User: I'm looking at a designed minibinder against a Mur ligase C-terminal domain-containing protein from a Gammaproteobacteria bacterium. What catches my eye on the target is a phenylalanine in a loop, right beside an arginine-rich stretch. Here are the sequences.
Target: MKKKKELVQLAFSKSDLIDKSIEALLTFERLQHRYEILGIRNGLTYINDSKSTNISSLLTAVNSTERLYGKRKVVLICGGDSKNQDFSKIKKGALDSLKKILIYGKDKENIINEIGDKADCLLVEDLEDAVNKSRTVSIKGDVVLLSPSCASTDMFLDYKDRGDKFRELSGFS
Starting binder: MYSDETIKRLAKVVKQIEKTLKKLDEDSEEGIELQALAAMLLHDLKQNEPIEEILKEIEEFIEKI

Predicted structure:
Amino acid sequence: MKKKKELVQLAFSKSDLIDKSIEALLTFERLQHRYEILGIRNGLTYINDSKSTNISSLLTAVNSTERLYGKRKVVLICGGDSKNQDFSKIKKGALDSLKKILIYGKDKENIINEIGDKADCLLVEDLEDAVNKSRTVSIKGDVVLLSPSCASTDMFLDYKDRGDKFRELSGFS
Amino acid sequence: MYSDETIKRLAKVVKQIEKTLKKLDEDSEEGIELQALAAMLLHDLKQNEPIEEILKEIEEFIEKI
Repeated sequence: MKKKKELVQLAFSKSDLIDKSIEALLTFERLQHRYEILGIRNGLTYINDSKSTNISSLLTAVNSTERLYGKRKVVLICGGDSKNQDFSKIKKGALDSLKKILIYGKDKENIINEIGDKADCLLVEDLEDAVNKSRTVSIKGDVVLLSPSCASTDMFLDYKDRGDKFRELSGFS
Repeated sequence: MYSDETIKRLAKVVKQIEKTLKKLDEDSEEGIELQALAAMLLHDLKQNEPIEEILKEIEEFIEKI
């Protein structure tokens, strides 16, 4: 009796600490839209990295996603106002883990000119078109990653608006 | 499922993440990497996956910076 009661209390205490850790991570505002794993819908994992406005953040997201899901499973959505960033400086091989890159936004032509020889790229009309096309090129177990590497104000109010639209288009509340 | 040691380590690491992120510029390379590592930890926790490796990676990252 005494030993069983202690095990029940211990299990309850462990669950509370895990829940508190989850809540702490969820409520830290800087994690929203920064590699936010939304969940799985129809066999595809959706990751919202709408806070990404530069190449460094893009490469971090790409590397993190390869670590979690492996090679050739990730469809990247990127684009927007690049703020004259030089995408040609992305090292050859840095994008090799990606299955495909869907490029939208103000600077999509410049971006594909700079990385089209380093990855399998497709121009799309907007974020909605990107999400729709990501489903057609994906199979069960694949990942749809929004990591724009660009400012959002060409088509959105801010990066939160962009991230919220991606969440909606992906089928999450 | 997680050991007592792992759960206490988790609580410590979460506090270290919060403290470290308050010090880092959110757009710095270190800030971006730590935020992604924290998101991976959150994912593994919600999926009830093993967390010892990601906890170790976060600890080593914070110590390095």
What is the binder facing?

Model: That phenylalanine is target Phe28. On one side of it the target offers a greasy helical surface, with Leu17, Ile18, Ile22, Leu25 and Leu26; on the other come Arg30, Leu31, Arg34 and Tyr35. The binder answers with two helices joined by a loop. In helix 1, Ile7 and Val14 pack on the greasy surface, while Asp4 pairs with target Lys14. The loop carries acids, Glu26 and Asp27, that reach the target's arginines. In helix 2, Leu41, Leu42 and Leu45 cover more of the hydrophobic patch. Structures and verdicts alike are computed: whether a substitution raises, lowers or preserves binding is calculated, not measured.

User: Start with helix 2, where binder Gln35 lies against target Leu31 and Arg34. Does the Gln35Lys candidate retain less predicted affinity than the parent sequence?

Model: Yes, it is predicted to retain less, so the parent sequence stands. Gln35 is polar but uncharged, and it packs on both Leu31 and Arg34. Lys35 cannot be placed with confidence in the model, so its new contacts are unknown. A likely reason for the loss is charge: lysine brings a positive group to a neighborhood that already holds target Arg30 and Arg34.

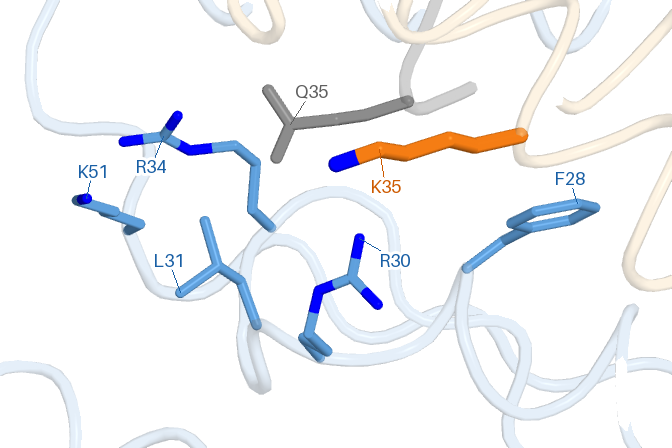
Gln35Lys in close-up, with the old side chain gray, the new one orange, and target residues including Leu31, Arg30 and Arg34 blue. Each close-up shows one of several predicted models, with close polar atoms joined by dashes; a bond that most other predictions lack is treated as absent in the text.

User: Now helix 1. Binder Lys22 sits at the edge of the interface, near target Arg30. Is the Lys22Glu candidate a stronger predicted binder than the parent sequence?

Model: Yes, stronger by prediction, and Glu22 is carried forward. Lys22 makes only slight contact with Arg30, and Glu22 makes no lasting contact with the target at all. Elsewhere, binder Glu29 gains a hydrogen bond to target Asn63, while Tyr2 loses its packing on Ile18 and Glu26 its salt bridge with Arg30. The gain may come from removing a positive charge close to Arg30, since no new contact at position 22 accounts for it.

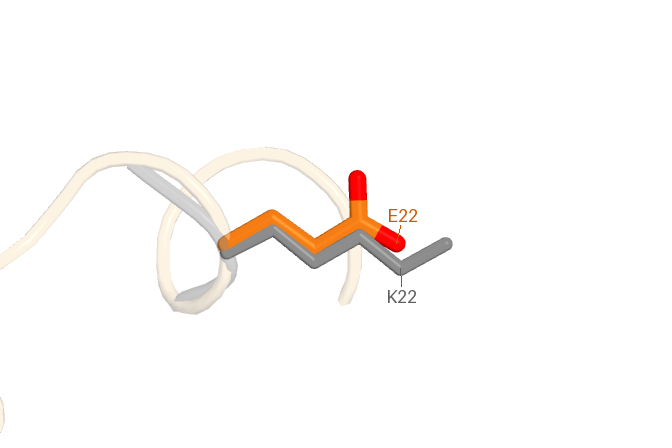
Lys22Glu, with the old binder laid onto the new pose and no target residue close enough to be drawn.

User: Binder Leu10 is also in helix 1, packed on target Ser21. Would Leu10Phe be considered an affinity-maturing change?

Model: No, it is predicted to erode affinity, and leucine stays. Phe10 leaves Ser21 and packs on target Phe12 and Leu25 instead, and the whole binder shifts. Glu29 loses both its hydrogen bond to Asn63 and its salt bridge with Arg67, although binder Glu57 picks up a salt bridge with that same arginine. The larger aromatic ring probably does not fit without moving the binder, and the contacts gained do not seem to repay the move.

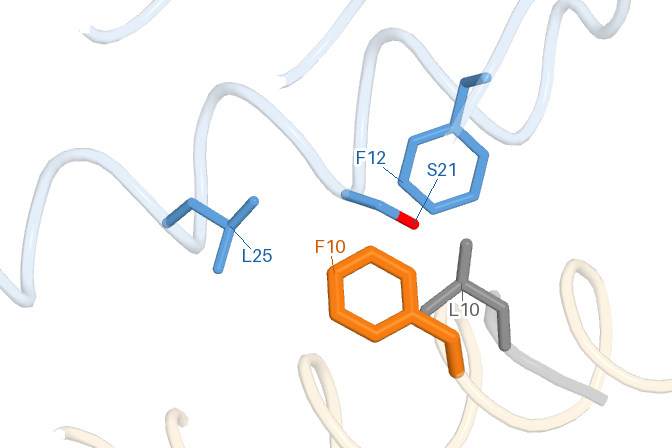
Leu10Phe beside target Phe12, Ser21 and Leu25.

User: In the loop between the helices, binder Glu26 now packs on target Leu31. What is the impact of Glu26Pro on predicted binding strength?

Model: Predicted binding strength increases, so Pro26 joins the parent sequence. Its backbone hydrogen-bonds to target Arg30. The neighboring Asp27 gains a salt bridge with Arg30, and Gln35 a hydrogen bond to it, while Glu33 packs on Leu68. Ala36 gives up its packing on Tyr35. Proline restricts the backbone, which may hold the loop in a shape that suits Arg30.

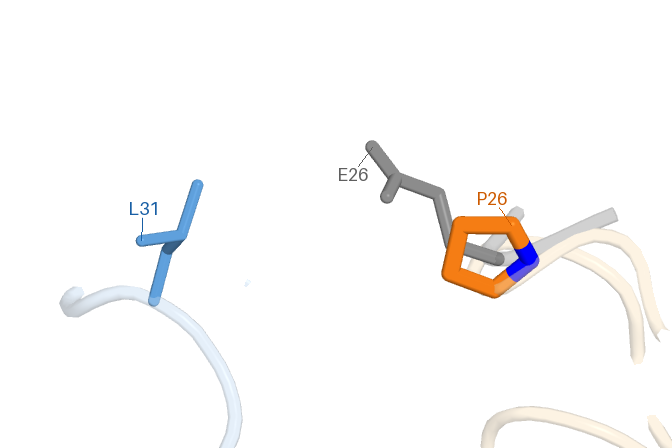
Glu26Pro in the binder's loop, near target Leu31.

User: Next is a triple: Tyr2Leu, Ile7Lys and Glu29Leu. Tyr2 lies near the start of the binder, Ile7 in helix 1 and Glu29 in helix 2. Does this candidate retain less predicted affinity than the parent sequence?

Model: Yes, far less by prediction, and none of the three is kept. In the parent, Tyr2 touches target Lys14 and Ile18 only lightly. Ile7 packs on Lys14, Leu17 and Ile18, and Glu29 holds Asn63 by a hydrogen bond and Arg67 by a salt bridge. The model places none of the new side chains confidently. Lys7 would put a positive charge next to Lys14 in a greasy setting, a plausible contributor, but the three effects cannot be separated.

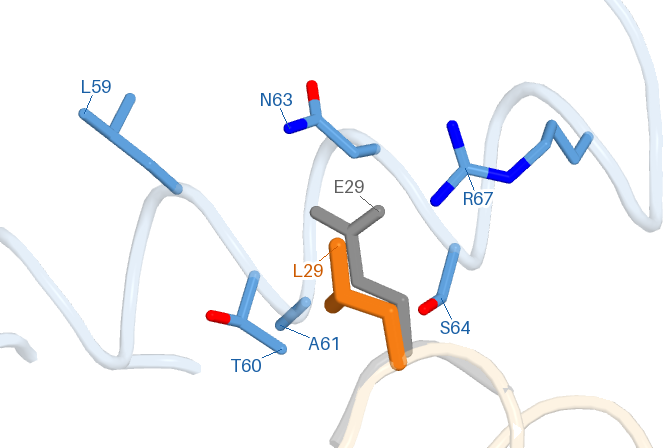
Glu29Leu laid onto the earlier design's pose, near target Thr60, Asn63 and Arg67.

User: Another triple: Tyr2Leu again, with Met40Leu and Leu42Ile in helix 2. Is this candidate a stronger predicted binder than the parent sequence?

Model: No, it is predicted to be far weaker, and the parent sequence is unchanged. Met40 packs on target Tyr69, and Leu42 is buried against Ile22, Leu25 and Leu26. All three replacements are hydrophobic, and none is placed confidently. The contacts don't explain so large a loss from such modest swaps, and nothing here shows which of them matters most.

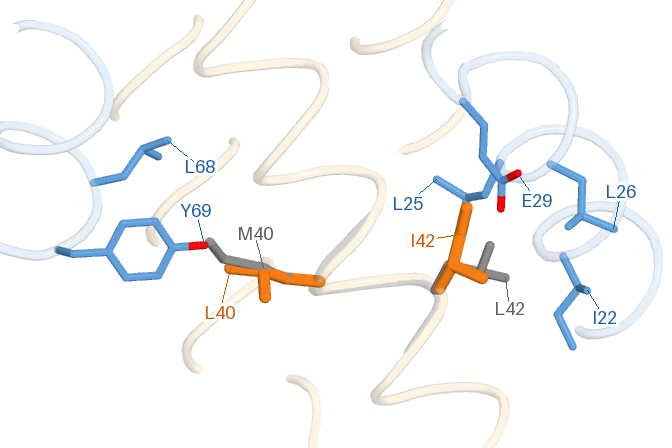
Met40Leu and Leu42Ile laid onto the earlier design's pose, near target Ile22, Leu25, Leu26 and Tyr69.

User: Binder Glu33, in helix 2, faces target Ser64, Arg67 and Leu68. Would Glu33Arg be considered an affinity-maturing change?

Model: No, it is predicted to erode affinity badly, so glutamate remains. Glu33 forms a salt bridge with Arg67 and a hydrogen bond to Ser64. Arg33 keeps a hydrogen bond to Ser64 and packs on Thr60, but now sits close to Arg67 with the same charge. The pose shifts, and Asp27 loses its salt bridge with Arg30. Swapping attraction for repulsion at Arg67 is the likeliest reason.

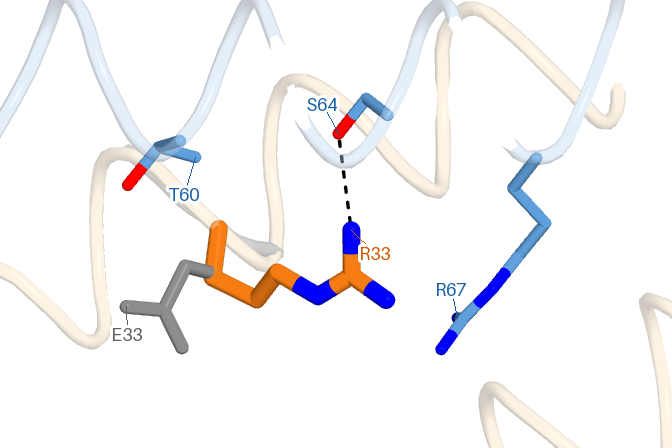
Glu33Arg, with the old binder laid onto the new pose, near target Thr60, Ser64 and Arg67.

User: Binder Ala39, in helix 2, has no steady contact with the target. What is the impact of Ala39Asn on predicted binding strength?

Model: Predicted binding strength falls sharply, and alanine stays. Yet Asn39 looks busy: its side chain hydrogen-bonds to the backbone of target Leu31, Arg34 and Tyr35. Meanwhile the binder shifts, the Pro26 backbone bond and the Asp27 salt bridge to Arg30 disappear, and Glu29 lets go of Asn63. The contacts show a trade but don't settle why it should cost so much.

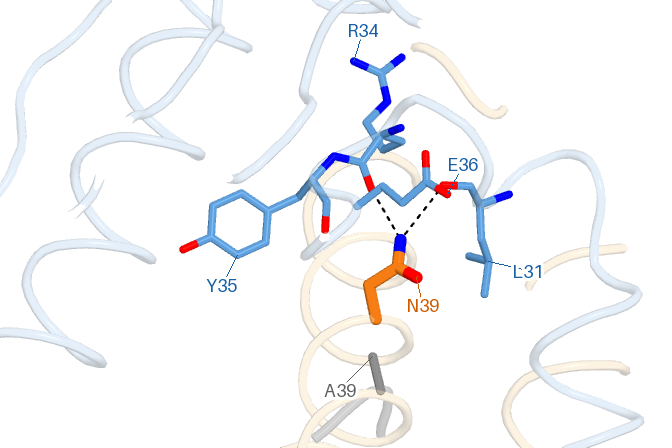
Ala39Asn beside target Leu31, Arg34, Tyr35 and Glu36.

User: Two tryptophans in helix 1, then: Ile7Trp and Ile17Trp. Ile7 packs on target Lys14, Leu17 and Ile18, and Ile17 on Phe28. Does this candidate retain less predicted affinity than the parent sequence?

Model: Yes, far less by prediction, and both isoleucines are kept. Neither tryptophan is placed confidently, so their contacts can't be read. Tryptophan is much larger than isoleucine, and there may be no room for that bulk against the target's helices. Because the two came together, the blame can't be divided.

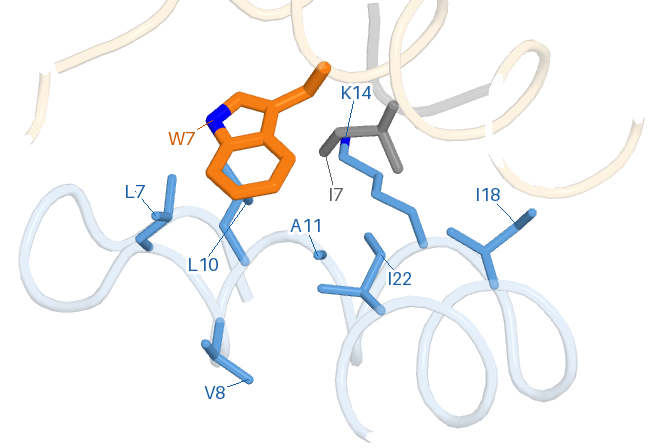
Ile7Trp near target residues including Leu10, Lys14, Ile18 and Ile22.

User: Here Ala39Asn returns, paired with Glu18Ile in helix 1, where Glu18 packs on target Phe28. Is this candidate a stronger predicted binder than the parent sequence?

Model: Yes, stronger by prediction, and both substitutions are carried forward. Ile18 packs on Phe28 as Glu18 did, but offers the aromatic ring a hydrophobic partner, which probably suits it better than a charged one. Asn39 hydrogen-bonds to the backbone of target Leu31 and Arg34 and packs on Tyr35. The pose shifts again, and the Pro26 and Asp27 links to Arg30 are lost here too, while Leu21's backbone bonds to Arg30. Asn39 alone did badly on this same parent, so Ile18 makes the difference in its company; Ile18 by itself is untested.

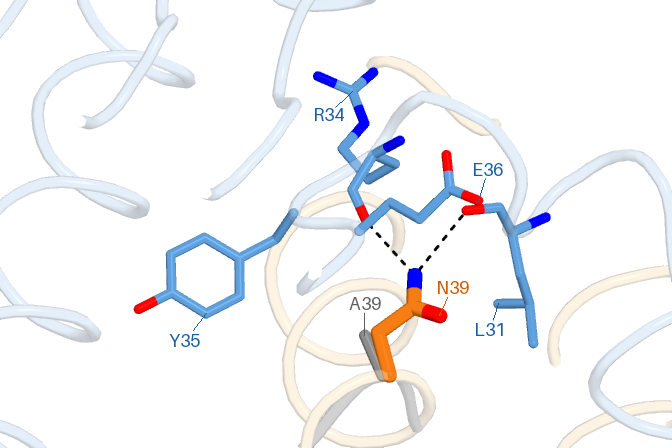
Ala39Asn from the paired candidate, with the old binder laid onto the new pose, near target Leu31, Arg34 and Tyr35.

User: Binder His43, further along helix 2, packs on target Ile37. Would His43Phe be considered an affinity-maturing change?

Model: No, predicted affinity stays flat, and histidine is retained. Phe43 keeps Ile37 and spreads onto Gly39 and Ile40. An aromatic ring is present before and after, which may be why the exchange is tolerated, but the wider contact brings no predicted gain.

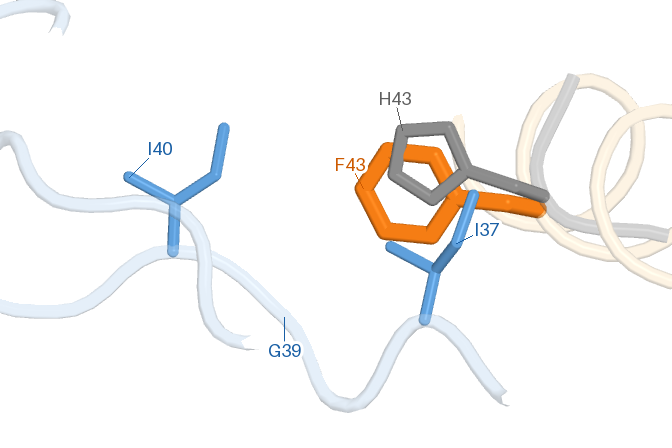
His43Phe against target Ile37, Gly39 and Ile40.

User: A triple across both helices: Leu10Thr, Gln35Trp and Ala36Tyr. Leu10 now touches target Ile18 and Ser21, Gln35 still packs on Leu31 and Arg34, and Ala36 on Tyr35. What is the impact on predicted binding strength?

Model: Predicted binding strength drops sharply, and the parent sequence stands. On paper the contacts grow: Trp35 adds Arg30, and Tyr36 reaches target Asp49, Thr60 and Ala61, with hydrogen bonds to Asp49 and to the backbone of Ser57. Thr10 keeps Ile18 only. In exchange, Asn39 loses its bond to the backbone of Leu31, and Met40 its packing on Tyr35. Two bulky side chains in neighboring positions may crowd helix 2, though the group doesn't isolate any one of them.

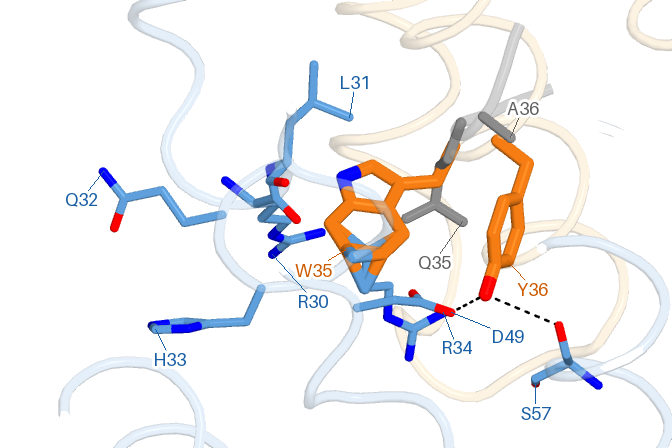
Gln35Trp and Ala36Tyr near target residues including Arg30, Leu31, Arg34, Asp49 and Ser57.

User: Three more in helix 2: Ala38Glu, Met40Pro and Leu45Ile. Ala38 packs on target Leu31, Met40 on Tyr35, Ser64 and Leu68, and Leu45 on Ile22. Does this candidate retain less predicted affinity than the parent sequence?

Model: Yes, far less by prediction, and all three are dropped. None of the new side chains is placed confidently. Proline within a helix tends to disrupt it, so Met40Pro is a reasonable suspect, but the three were never separated.

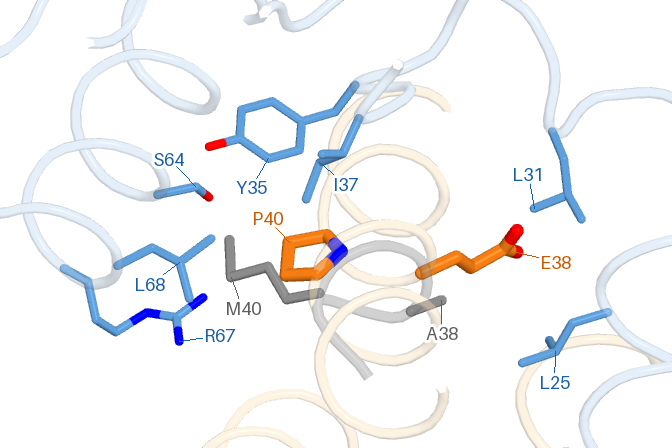
Ala38Glu and Met40Pro near target residues including Leu31, Tyr35, Ser64 and Leu68.

User: Leu10Thr now comes alone, at the helix 1 position facing target Ile18 and Ser21. Is it a stronger predicted binder than the parent sequence?

Model: No, it is predicted to be equivalent, and leucine is kept. Thr10 gives up Ser21 but still packs on Ile18, and binder Ile18 gains packing on target Ala24. The smaller side chain seems to be accommodated where phenylalanine was not. It also suggests that the heavy loss in the earlier triple owes more to Trp35, Tyr36 or the two together.

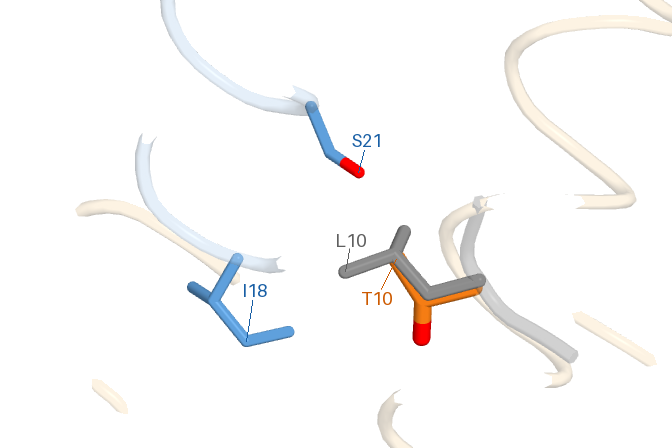
Leu10Thr beside target Ile18 and Ser21.

User: Binder Glu29, early in helix 2, now only grazes target Ser56. Would Glu29Asp be considered an affinity-maturing change?

Model: No, predicted affinity stays flat, so glutamate remains. Asp29 gains a hydrogen bond to Ser56 and keeps the negative charge on a shorter side chain. That conserved charge may be why little changes; the added bond earns nothing visible.

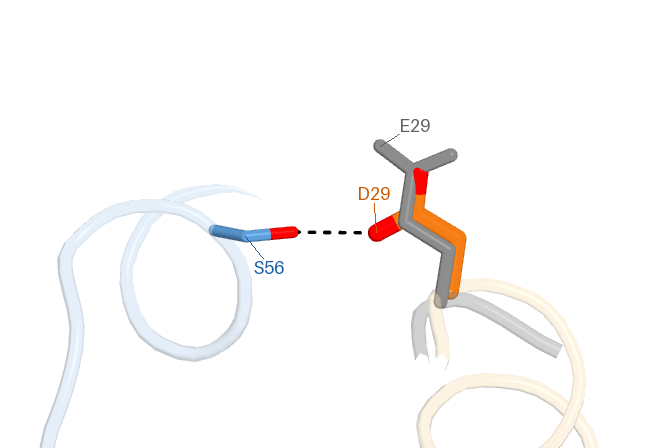
Glu29Asp near target Ser56.

User: Another triple: Gln35Thr and Met40Lys in helix 2, plus Asn48Gly in a loop with no steady contact to the target. What is the impact on predicted binding strength?

Model: Predicted binding strength increases, and all three are carried forward. Thr35 holds the same partners as Gln35, target Leu31 and Arg34, without adding charge. Lys40 trades Met40's contacts with Tyr35 and Ser64 for Ile37 while keeping Leu68; its long carbon chain can plausibly still pack there. Gly48 touches the target no more than Asn48 did. The gain belongs to the group, since none was tried alone.

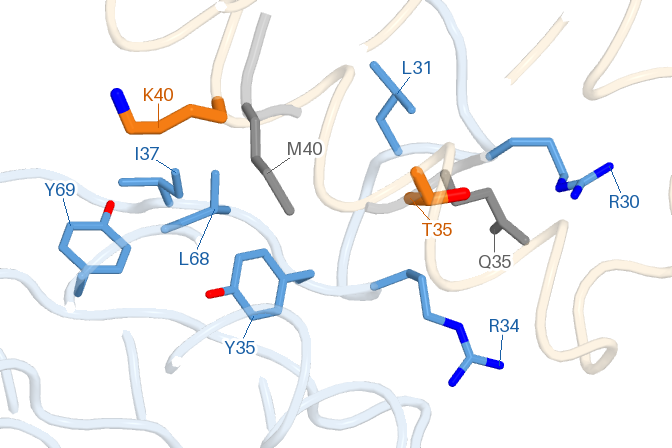
Gln35Thr and Met40Lys near target residues including Leu31, Arg34, Ile37 and Leu68.

User: His43Phe again, on this new parent, where His43 packs on target Ile37 and Ile40. Does it retain less predicted affinity than the parent sequence?

Model: No, it is predicted to retain the same, and histidine stays. Phe43 adds Gly39 to the two isoleucines, and Asn39 now packs on target Glu36. As before, one aromatic ring appears to serve about as well as the other.

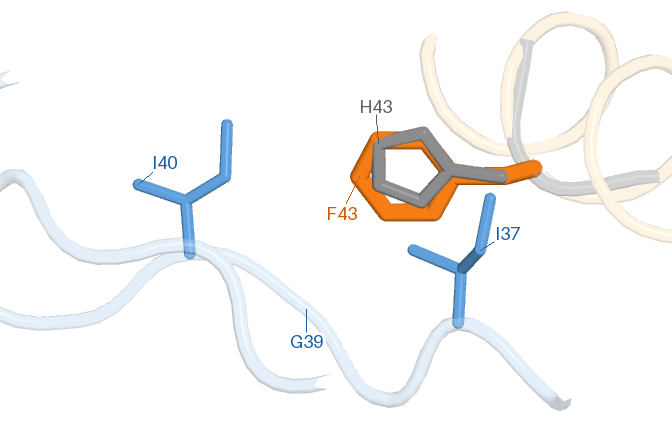
His43Phe on the newer parent, against target Ile37, Gly39 and Ile40.

User: So which sequence comes out best overall?

Model: The one carrying Glu18Ile, Lys22Glu, Glu26Pro, Gln35Thr, Ala39Asn, Met40Lys and Asn48Gly. It is predicted to bind far better than the starting design, and its modelled interface is confident. Whether it truly binds is unknown.
Best design: MYSDETIKRLAKVVKQIIKTLEKLDPDSEEGIELTALANKLLHDLKQGEPIEEILKEIEEFIEKI

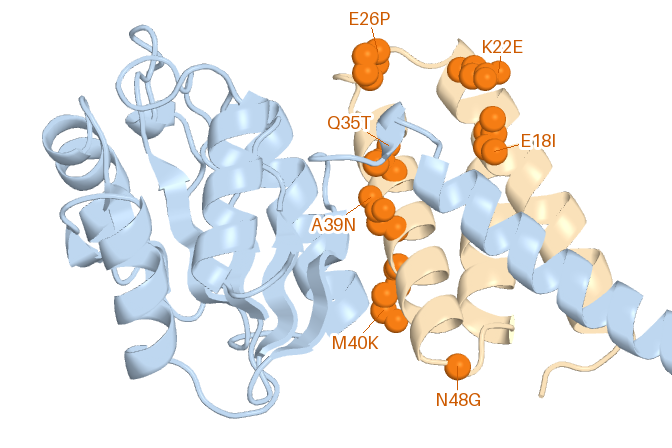
The whole complex, target pale blue and binder pale orange, with the side chains that differ from the start as orange spheres.

User: What does this target want from a binder, then?

Model: The predictions favor a greasy core with charge placed carefully around it. In helix 1, Ile7 and Val14 cover target Lys14, Leu17, Ile18, Ser21 and Leu25, and Ile18 gives Phe28 a hydrophobic partner. In helix 2, Leu41, Leu42 and Leu45 pack on Ile22, Leu25 and Leu26. Substitutions at Ile7, Leu42 and Leu45 appear only in groups that fared far worse, so keeping those residues is prudent rather than proven.

Around that core, the target's positive charges call for acids or neutral groups. Asp4 pairs with Lys14 and Asp27 with Arg34. Glutamate at 33 is strongly preferred to arginine, and lysine at 35 is disfavored near Arg30 and Arg34. Threonine at 35 belongs to a winning group. In the loop, Pro26 is favored over glutamate.

Some positions are forgiving: 10 accepts leucine or threonine but not phenylalanine, 43 takes histidine or phenylalanine, and 29 takes glutamate or aspartate. Others depend on context: Asn39 is favored only alongside Ile18, and Lys40 is supported only as part of its group.

What to avoid is added positive charge near the arginines, and probably tryptophan or tyrosine forced into the packed helices and proline in the middle of helix 2. And don't judge by contacts alone: several substitutions here gain contacts, yet are predicted to bind no better, or much worse.